# Design review: a nanobody against PaaD

The target is phenylacetic acid degradation protein PaaD from Actinomycetota, or possibly one domain of it.

Target sequence: MTRTPEDVSAAMHARDDVAHVLGIEIGDVAVDEATVRMTVTKAMTNGLDVCHGGLIFTLADTAMAHASNSNDARSFSTTASIEWVQAATVGDELVATCRATARRGRNTVYDIEVRRGTDEVLIALLRGQTLTVGGAVAI

Starting nanobody: QLQLVESGGGLVQAGGSMRLSCAASGSISLFRMGWHRQAPGKQRELVAAIFRGSTEYDDSVKGRFTISRDNTKNTVYLQMNSLKVEDTAVYYCAREFSRVSSKGDYWGQGTQVTVSS

Here is the predicted structure of the unmutated complex.
């Protein structure tokens, strides 16, 4: 009946056009956990020649989407707060790691850390919340 | 560019033990790391993988091989006990990201393990 976290994640990723445009790859997933990565390309830079902050947010949000739907119960984001700590530049491999930190009823709070993979430098911190609305994840 | 260098291979008698090391030139703590092997005339196969505290083993090596990591030294280990002739292969260290594909994006040069009867 309920799919594994890996199966749900693969189904979600297969249909995620934004992730494919950005080259976001889905790593290991488990209930309430997910890791995703993205390598900064020139197309992702802003006018100061660094990775656009919105794309760093998109990477972190993608990790939360996979973590929050990992138990095959449809969930979507309700709030998020991000701290951009350090700029990322072309060629940087960014890894977002998401974990649940609190749950009450259908509401779950996640912490997401975005780090540069080569040296683990912290790029951004996101705290988000999701609401589980029921039903299986699409597909 | 991440560099991975394997060491510890060599000749060992069946029933013996051997420990492989994989030294990385940068952080590996955020990534899944794997040991793969390729026997003569065979395709490369995953032997063991580690991500954080979770480990995974091919059925043929469960109970005999142990993967571990030391993130402060950026090093991955493969302890191989009760070695069999069929364990003879070139062993490769890889950095991996997705369990589903098990495809490494950085690979070492390999270290030969030869198990004699």

The site lies mostly on the target's strands, where acidic E25, D28 and E93 accompany V95 and R37, and extends to its G117–E120 loop. The starting nanobody meets that loop and target V95 with CDR1, and lays CDR3 across the strands.

Target residues are always labelled as such; all others are the nanobody's. Numbering is sequential along each chain and follows no antibody scheme. All structures and outcomes here are computed, and none is measured.

## Round 1: R32->N

Swapping in R32->N is predicted to make the starting nanobody a stronger binder. In CDR1, R32 forms a salt bridge with target D28, whereas N32 hydrogen-bonds to it. A compact, neutral partner may fit here more easily than a long, charged one. This variant becomes the current lead.

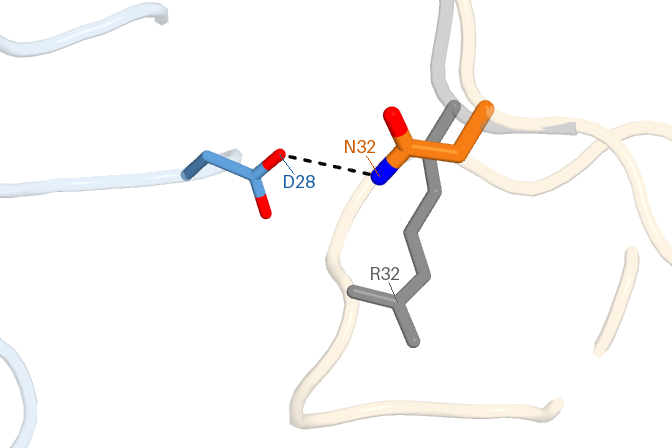
R32->N beside target D28, with the old side chain in gray, the new one in orange and the target in blue. Only one of the repeated predictions is pictured each time, with dashes for its possible hydrogen bonds; a bond that most other predictions lack is treated as absent in the text.

## Round 2: N32->R, E96->Y, R99->K

With N32->R, E96->Y and R99->K, predicted binding weakens. R32 recovers its salt bridge to target D28, which F51 also touches. In CDR3, however, position 99 lets go of that aspartate, and S98 and V100 lose target G27 and E6 respectively. Position 96 has no stable contact either way. A loosened CDR3 may be the cost, and the mutations are dropped.

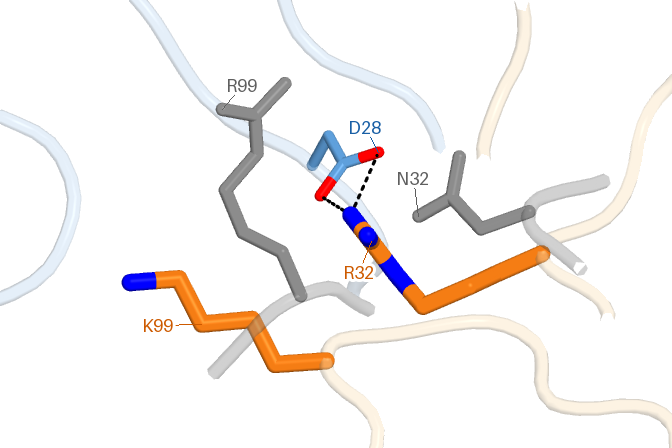
R99->K and N32->R around target D28.

## Round 3: L30->I

Here L30->I is examined, and modelled binding is greatly diminished. L30 in CDR1 rests against target V95 and E120, while the isoleucine variant cannot be placed reliably. Since both side chains are hydrophobic and equal in size, branching next to the backbone is the likely problem. L30 stays.

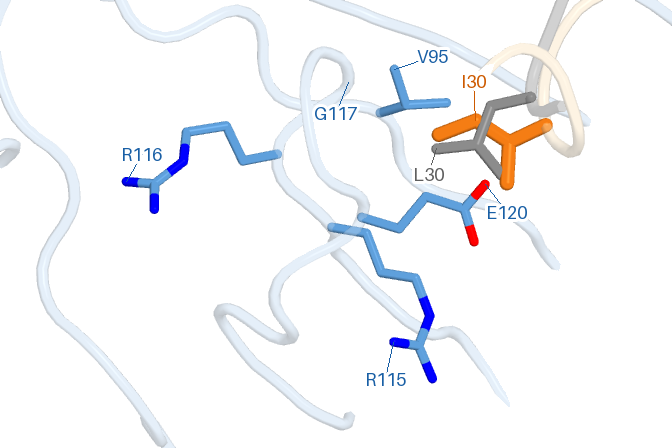
L30->I among target V95, R115, R116, G117 and E120.

## Round 4: S27->N, S98->F, D105->S

For S27->N, S98->F and D105->S together, the prediction is much worse binding. In the current lead, S27 of CDR1 hydrogen-bonds to target T118 and E120, S98 lies against target G27, and D105 forms a salt bridge with target R37. The variant has no dependable pose, so the damage cannot be traced to one mutation. None is kept.

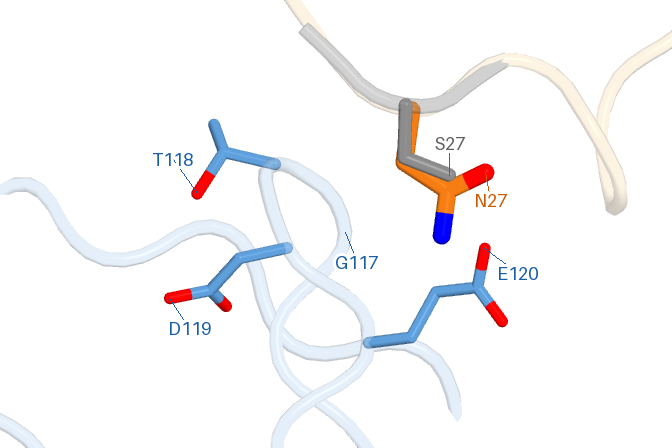
S27->N by the target's G117–E120 loop, with the variant laid onto the earlier design's pose.

## Round 5: N32->R, R99->K, V100->I

Combining N32->R, R99->K and V100->I likely disfavors complex formation. R32 finds no steady partner and K99 only grazes the surface, so both hydrogen bonds to target D28 disappear. Position 100 moves from target E6 to A10, and D105 loses its salt bridge. A new hydrogen bond from S98 to the backbone of target I26 apparently fails to compensate. The current lead stands.

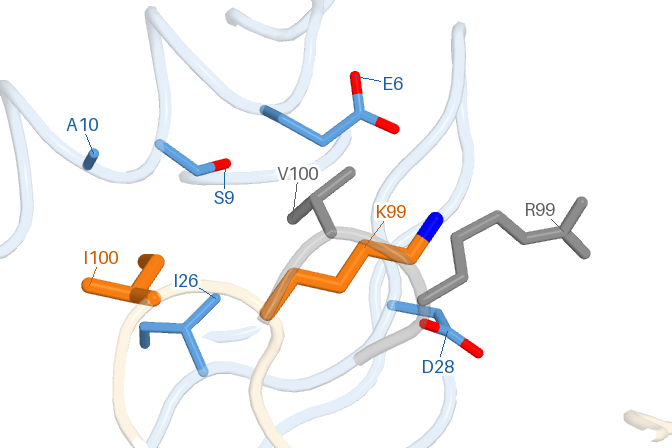
V100->I and R99->K near target E6, A10, I26 and D28, with the old binder laid onto the new pose.

## Round 6: R99->K

By computed estimate, R99->K alone leaves binding about the same. Lysine lies less closely against target D28 but keeps the backbone hydrogen bond and the positive charge. This suggests that it does not by itself explain rounds 2 and 5. The current lead retains R99.

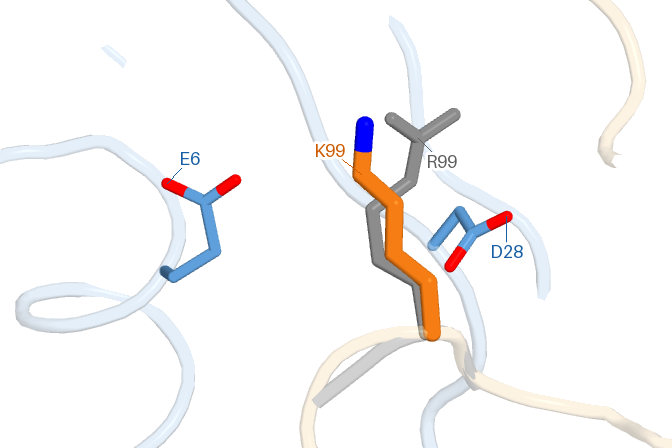
R99->K with target E6 and D28.

## Round 7: S27->L

Swapping in S27->L is expected to leave a far weaker binder. S27 makes a backbone-to-backbone hydrogen bond with target T118, hydrogen-bonds to target E120 and touches target D119. With leucine, no convincing complex emerges. A bulky side chain without a hydroxyl probably suits this acidic loop poorly, and S27 stays.

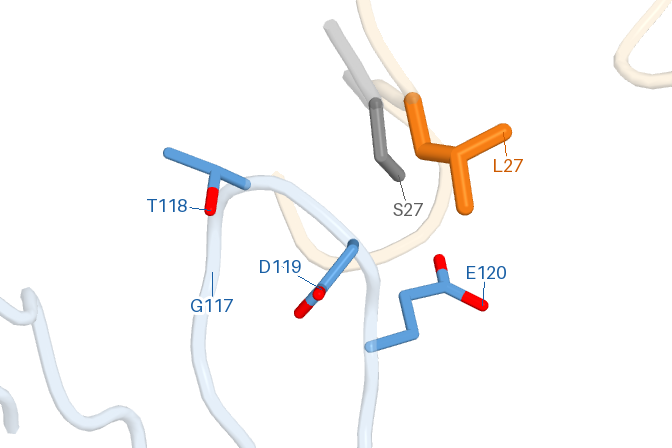
S27->L against target G117, T118, D119 and E120.

## Round 8: F97->W

With F97->W, predicted binding improves. F97 in CDR3 covers target I26, G27, T35, V36 and R37. Tryptophan keeps these contacts, extends to target E25 and V95, and adds a hydrogen bond to the backbone of target I26. Its larger ring and its NH donor plausibly both help. W97 joins N32 in the current lead.

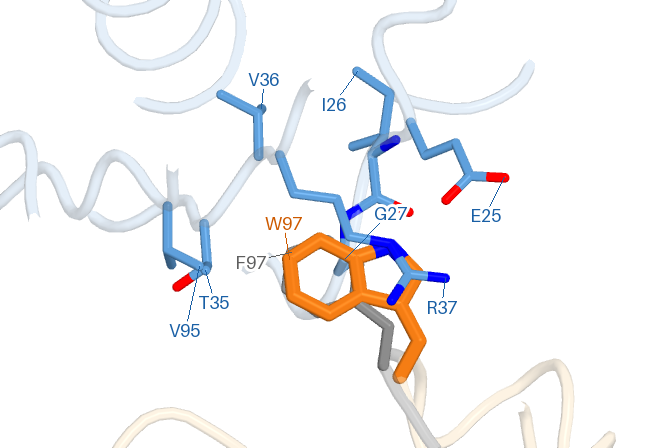
F97->W over target E25–G27, T35–R37 and V95.

## Round 9: S27->I, L30->M, W97->F

This round examines S27->I, L30->M and W97->F, which sharply diminish modelled binding. I27 still touches the target loop but loses both hydrogen bonds, and F97 gives up target V95 and the bond to target I26. M30 keeps leucine's contacts. The lost hydrogen bonds are a plausible cause, though the mutations are not tested separately here. All are discarded.

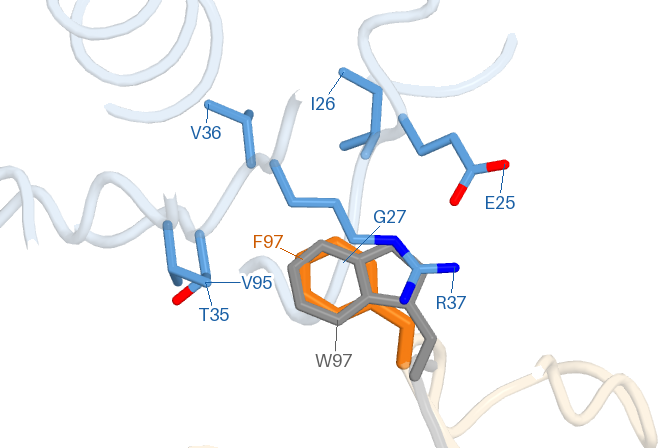
W97->F over target E25–G27, T35–R37 and V95.

## Round 10: S29->H

For S29->H, the computed consequence is much worse binding. S29 in CDR1 hydrogen-bonds to target E120; histidine does so too, and also leans against it. The contacts do not explain the loss. The current lead keeps S29.

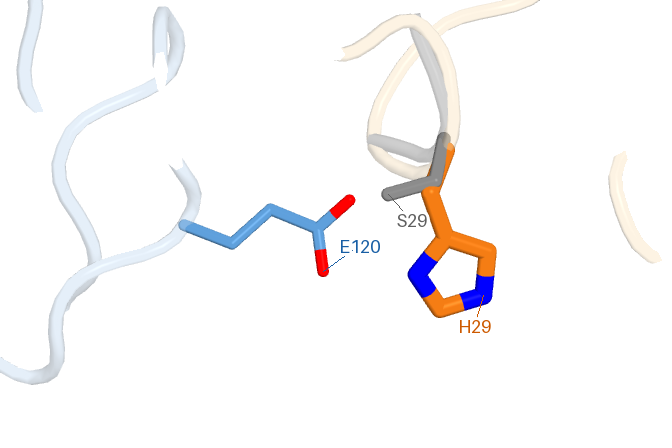
S29->H beside target E120.

## Round 11: F31->M

F31->M likely disfavors complex formation, and strongly. F31 in CDR1 sits against target E93, V95 and G117, whereas the methionine variant has no well-defined placement. A flexible chain may be unable to replace the broad, rigid face of the ring. F31 stays.

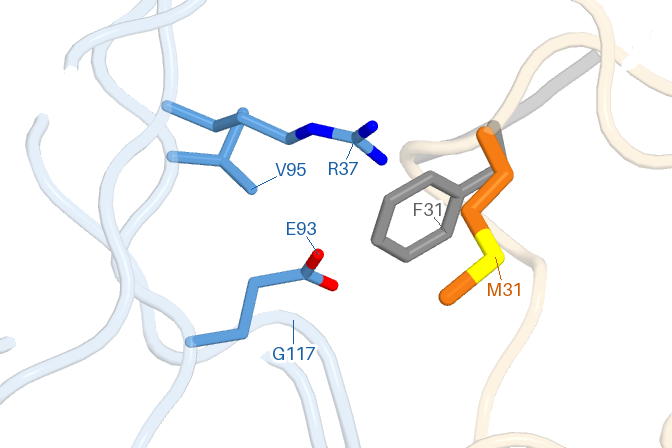
F31->M among target R37, E93, V95 and G117.

## Round 12: L30->D, R52->Q, D105->E

The model estimates that L30->D, R52->Q and D105->E greatly diminish binding. Beforehand, L30 contacts target V95, R115 and E120, R52 in CDR2 just brushes target T97, and D105 pairs with target R37. Afterwards there is no trustworthy pose to inspect. Aspartate beside a valine and a glutamate looks unfavorable, but its share of the loss is unknown. The current lead is unchanged.

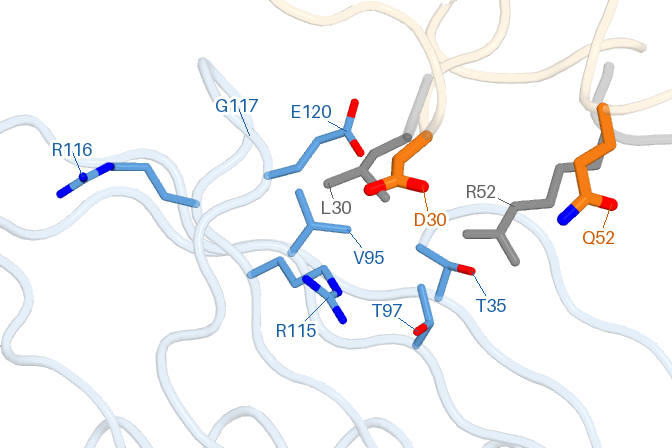
L30->D and R52->Q near target V95, T97, R115 and E120, with the variant laid onto the earlier design's pose.

## Round 13: W97->Q

Swapping in W97->Q is predicted to give a much weaker binder. Glutamine makes a backbone hydrogen bond with target R37 but loses tryptophan's broad coverage of the strands and its bond to target I26. Elsewhere, S27 shifts its packing toward target T118, and D105 approaches the like-charged target E25. The patch appears to need a large aromatic surface, and W97 stays.

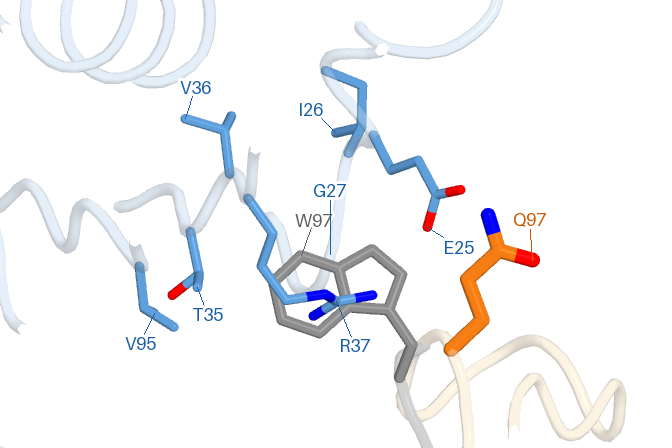
W97->Q over target E25–G27, T35–R37 and V95.

## Round 14: R99->H

With R99->H, modelled binding weakens. Histidine keeps the backbone hydrogen bond to target D28 but no longer nestles against it. Lysine shows the same pattern without penalty in round 6, so the difference may be charge, as histidine is mostly neutral. The mutation is dropped.

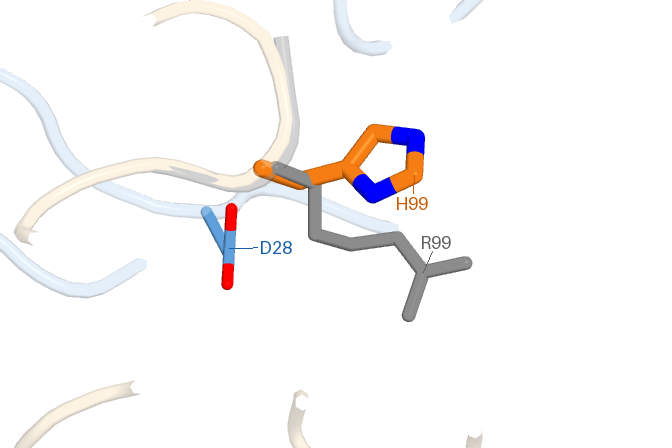
R99->H beside target D28.

## Round 15: S29->F

Here S29->F is examined, and predicted binding falls steeply. Phenylalanine's side chain cannot replace serine's hydrogen bond to target E120, and the variant finds no reliable binding position. Since histidine also fares badly despite keeping that bond, position 29 may simply tolerate little bulk. S29 stays.

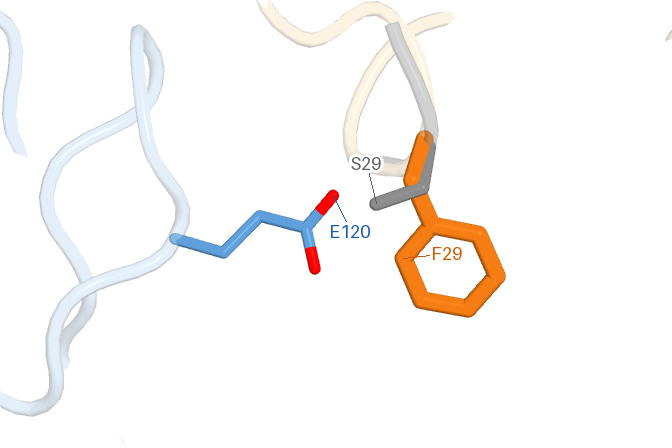
S29->F beside target E120.

## Round 16: V100->R

For V100->R, the prediction is that binding roughly holds. V100 touches E6 on a target helix. Arginine keeps that contact, hydrogen-bonds to the same residue's backbone and forms a salt bridge with target D7. The cost of desolvating and ordering a long side chain may cancel these additions. The current lead keeps V100.

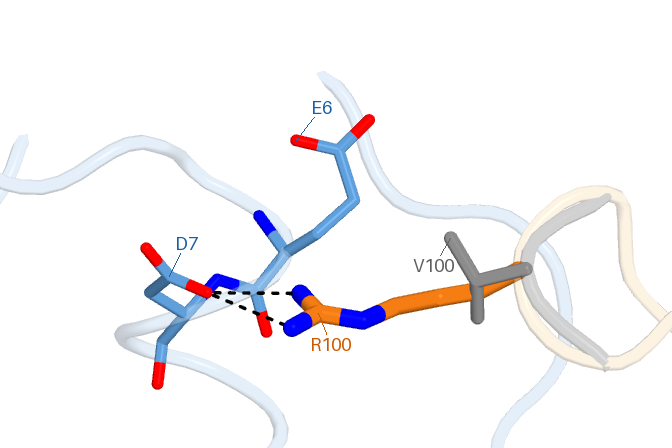
V100->R with target E6 and D7.

## Round 17: G26->H, E96->M, R99->K

Together, G26->H, E96->M and R99->K likely favor complex formation. In CDR1, H26 settles against target T118, which glycine hardly reaches. M96, like E96, has no lasting target contact, and K99 holds target D28 as arginine does. S29 gains packing against target E120, while W97 loses target E25.

R99->K alone is neutral on an earlier lead, which hints at position 26 or an indirect effect of position 96, but neither is isolated. All three mutations enter the current lead.

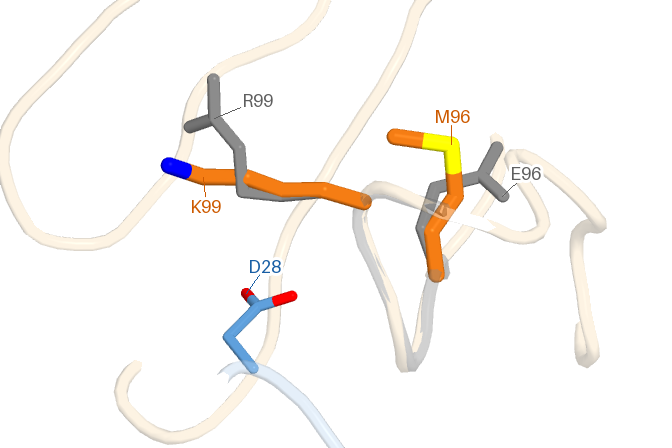
R99->K and E96->M, shown with target D28.

## The final design

The best design overall is that of round 17, carrying G26->H, R32->N, E96->M, F97->W and R99->K. It is predicted to bind far better than the starting nanobody, and its interface is modelled with confidence.

Final sequence: QLQLVESGGGLVQAGGSMRLSCAASHSISLFNMGWHRQAPGKQRELVAAIFRGSTEYDDSVKGRFTISRDNTKNTVYLQMNSLKVEDTAVYYCARMWSKVSSKGDYWGQGTQVTVSS

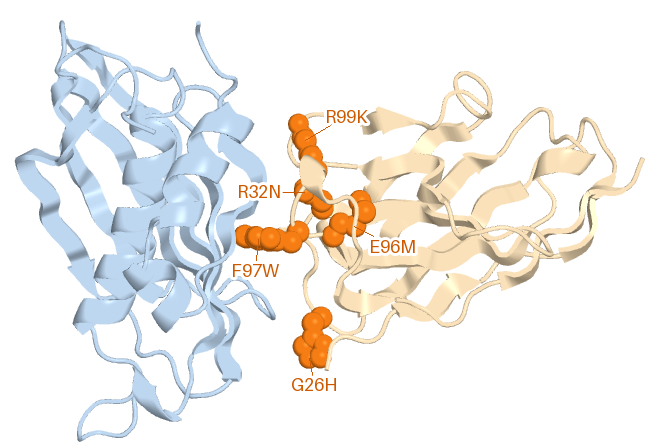
The whole final complex, with the target in pale blue, the nanobody in pale orange and the side chains that differ from the start as orange spheres.

## What this target wants

The predictions favor a large aromatic at position 97, best of all tryptophan, which spans the target's strands and bonds to the backbone of target I26. They also favor a closely fitted CDR1: small, polar serines at 27 and 29 facing target E120, with leucine at 30 and phenylalanine at 31 against target V95. Every variant that alters any of these four fares far worse.

Near target D28, the predictions prefer asparagine to arginine at 32, and arginine or lysine to histidine at 99. R95 and D105 pair with target E93 and R37 respectively, though neither is tested alone. H26 and M96 are supported only in combination with each other and K99, while position 100 accepts valine or arginine about equally.

The changes to avoid are bulk at 27 or 29, isoleucine at 30, and loss of the ring at 31 or 97. Although the site is acidic, an extra salt bridge is not enough by itself to improve predicted binding.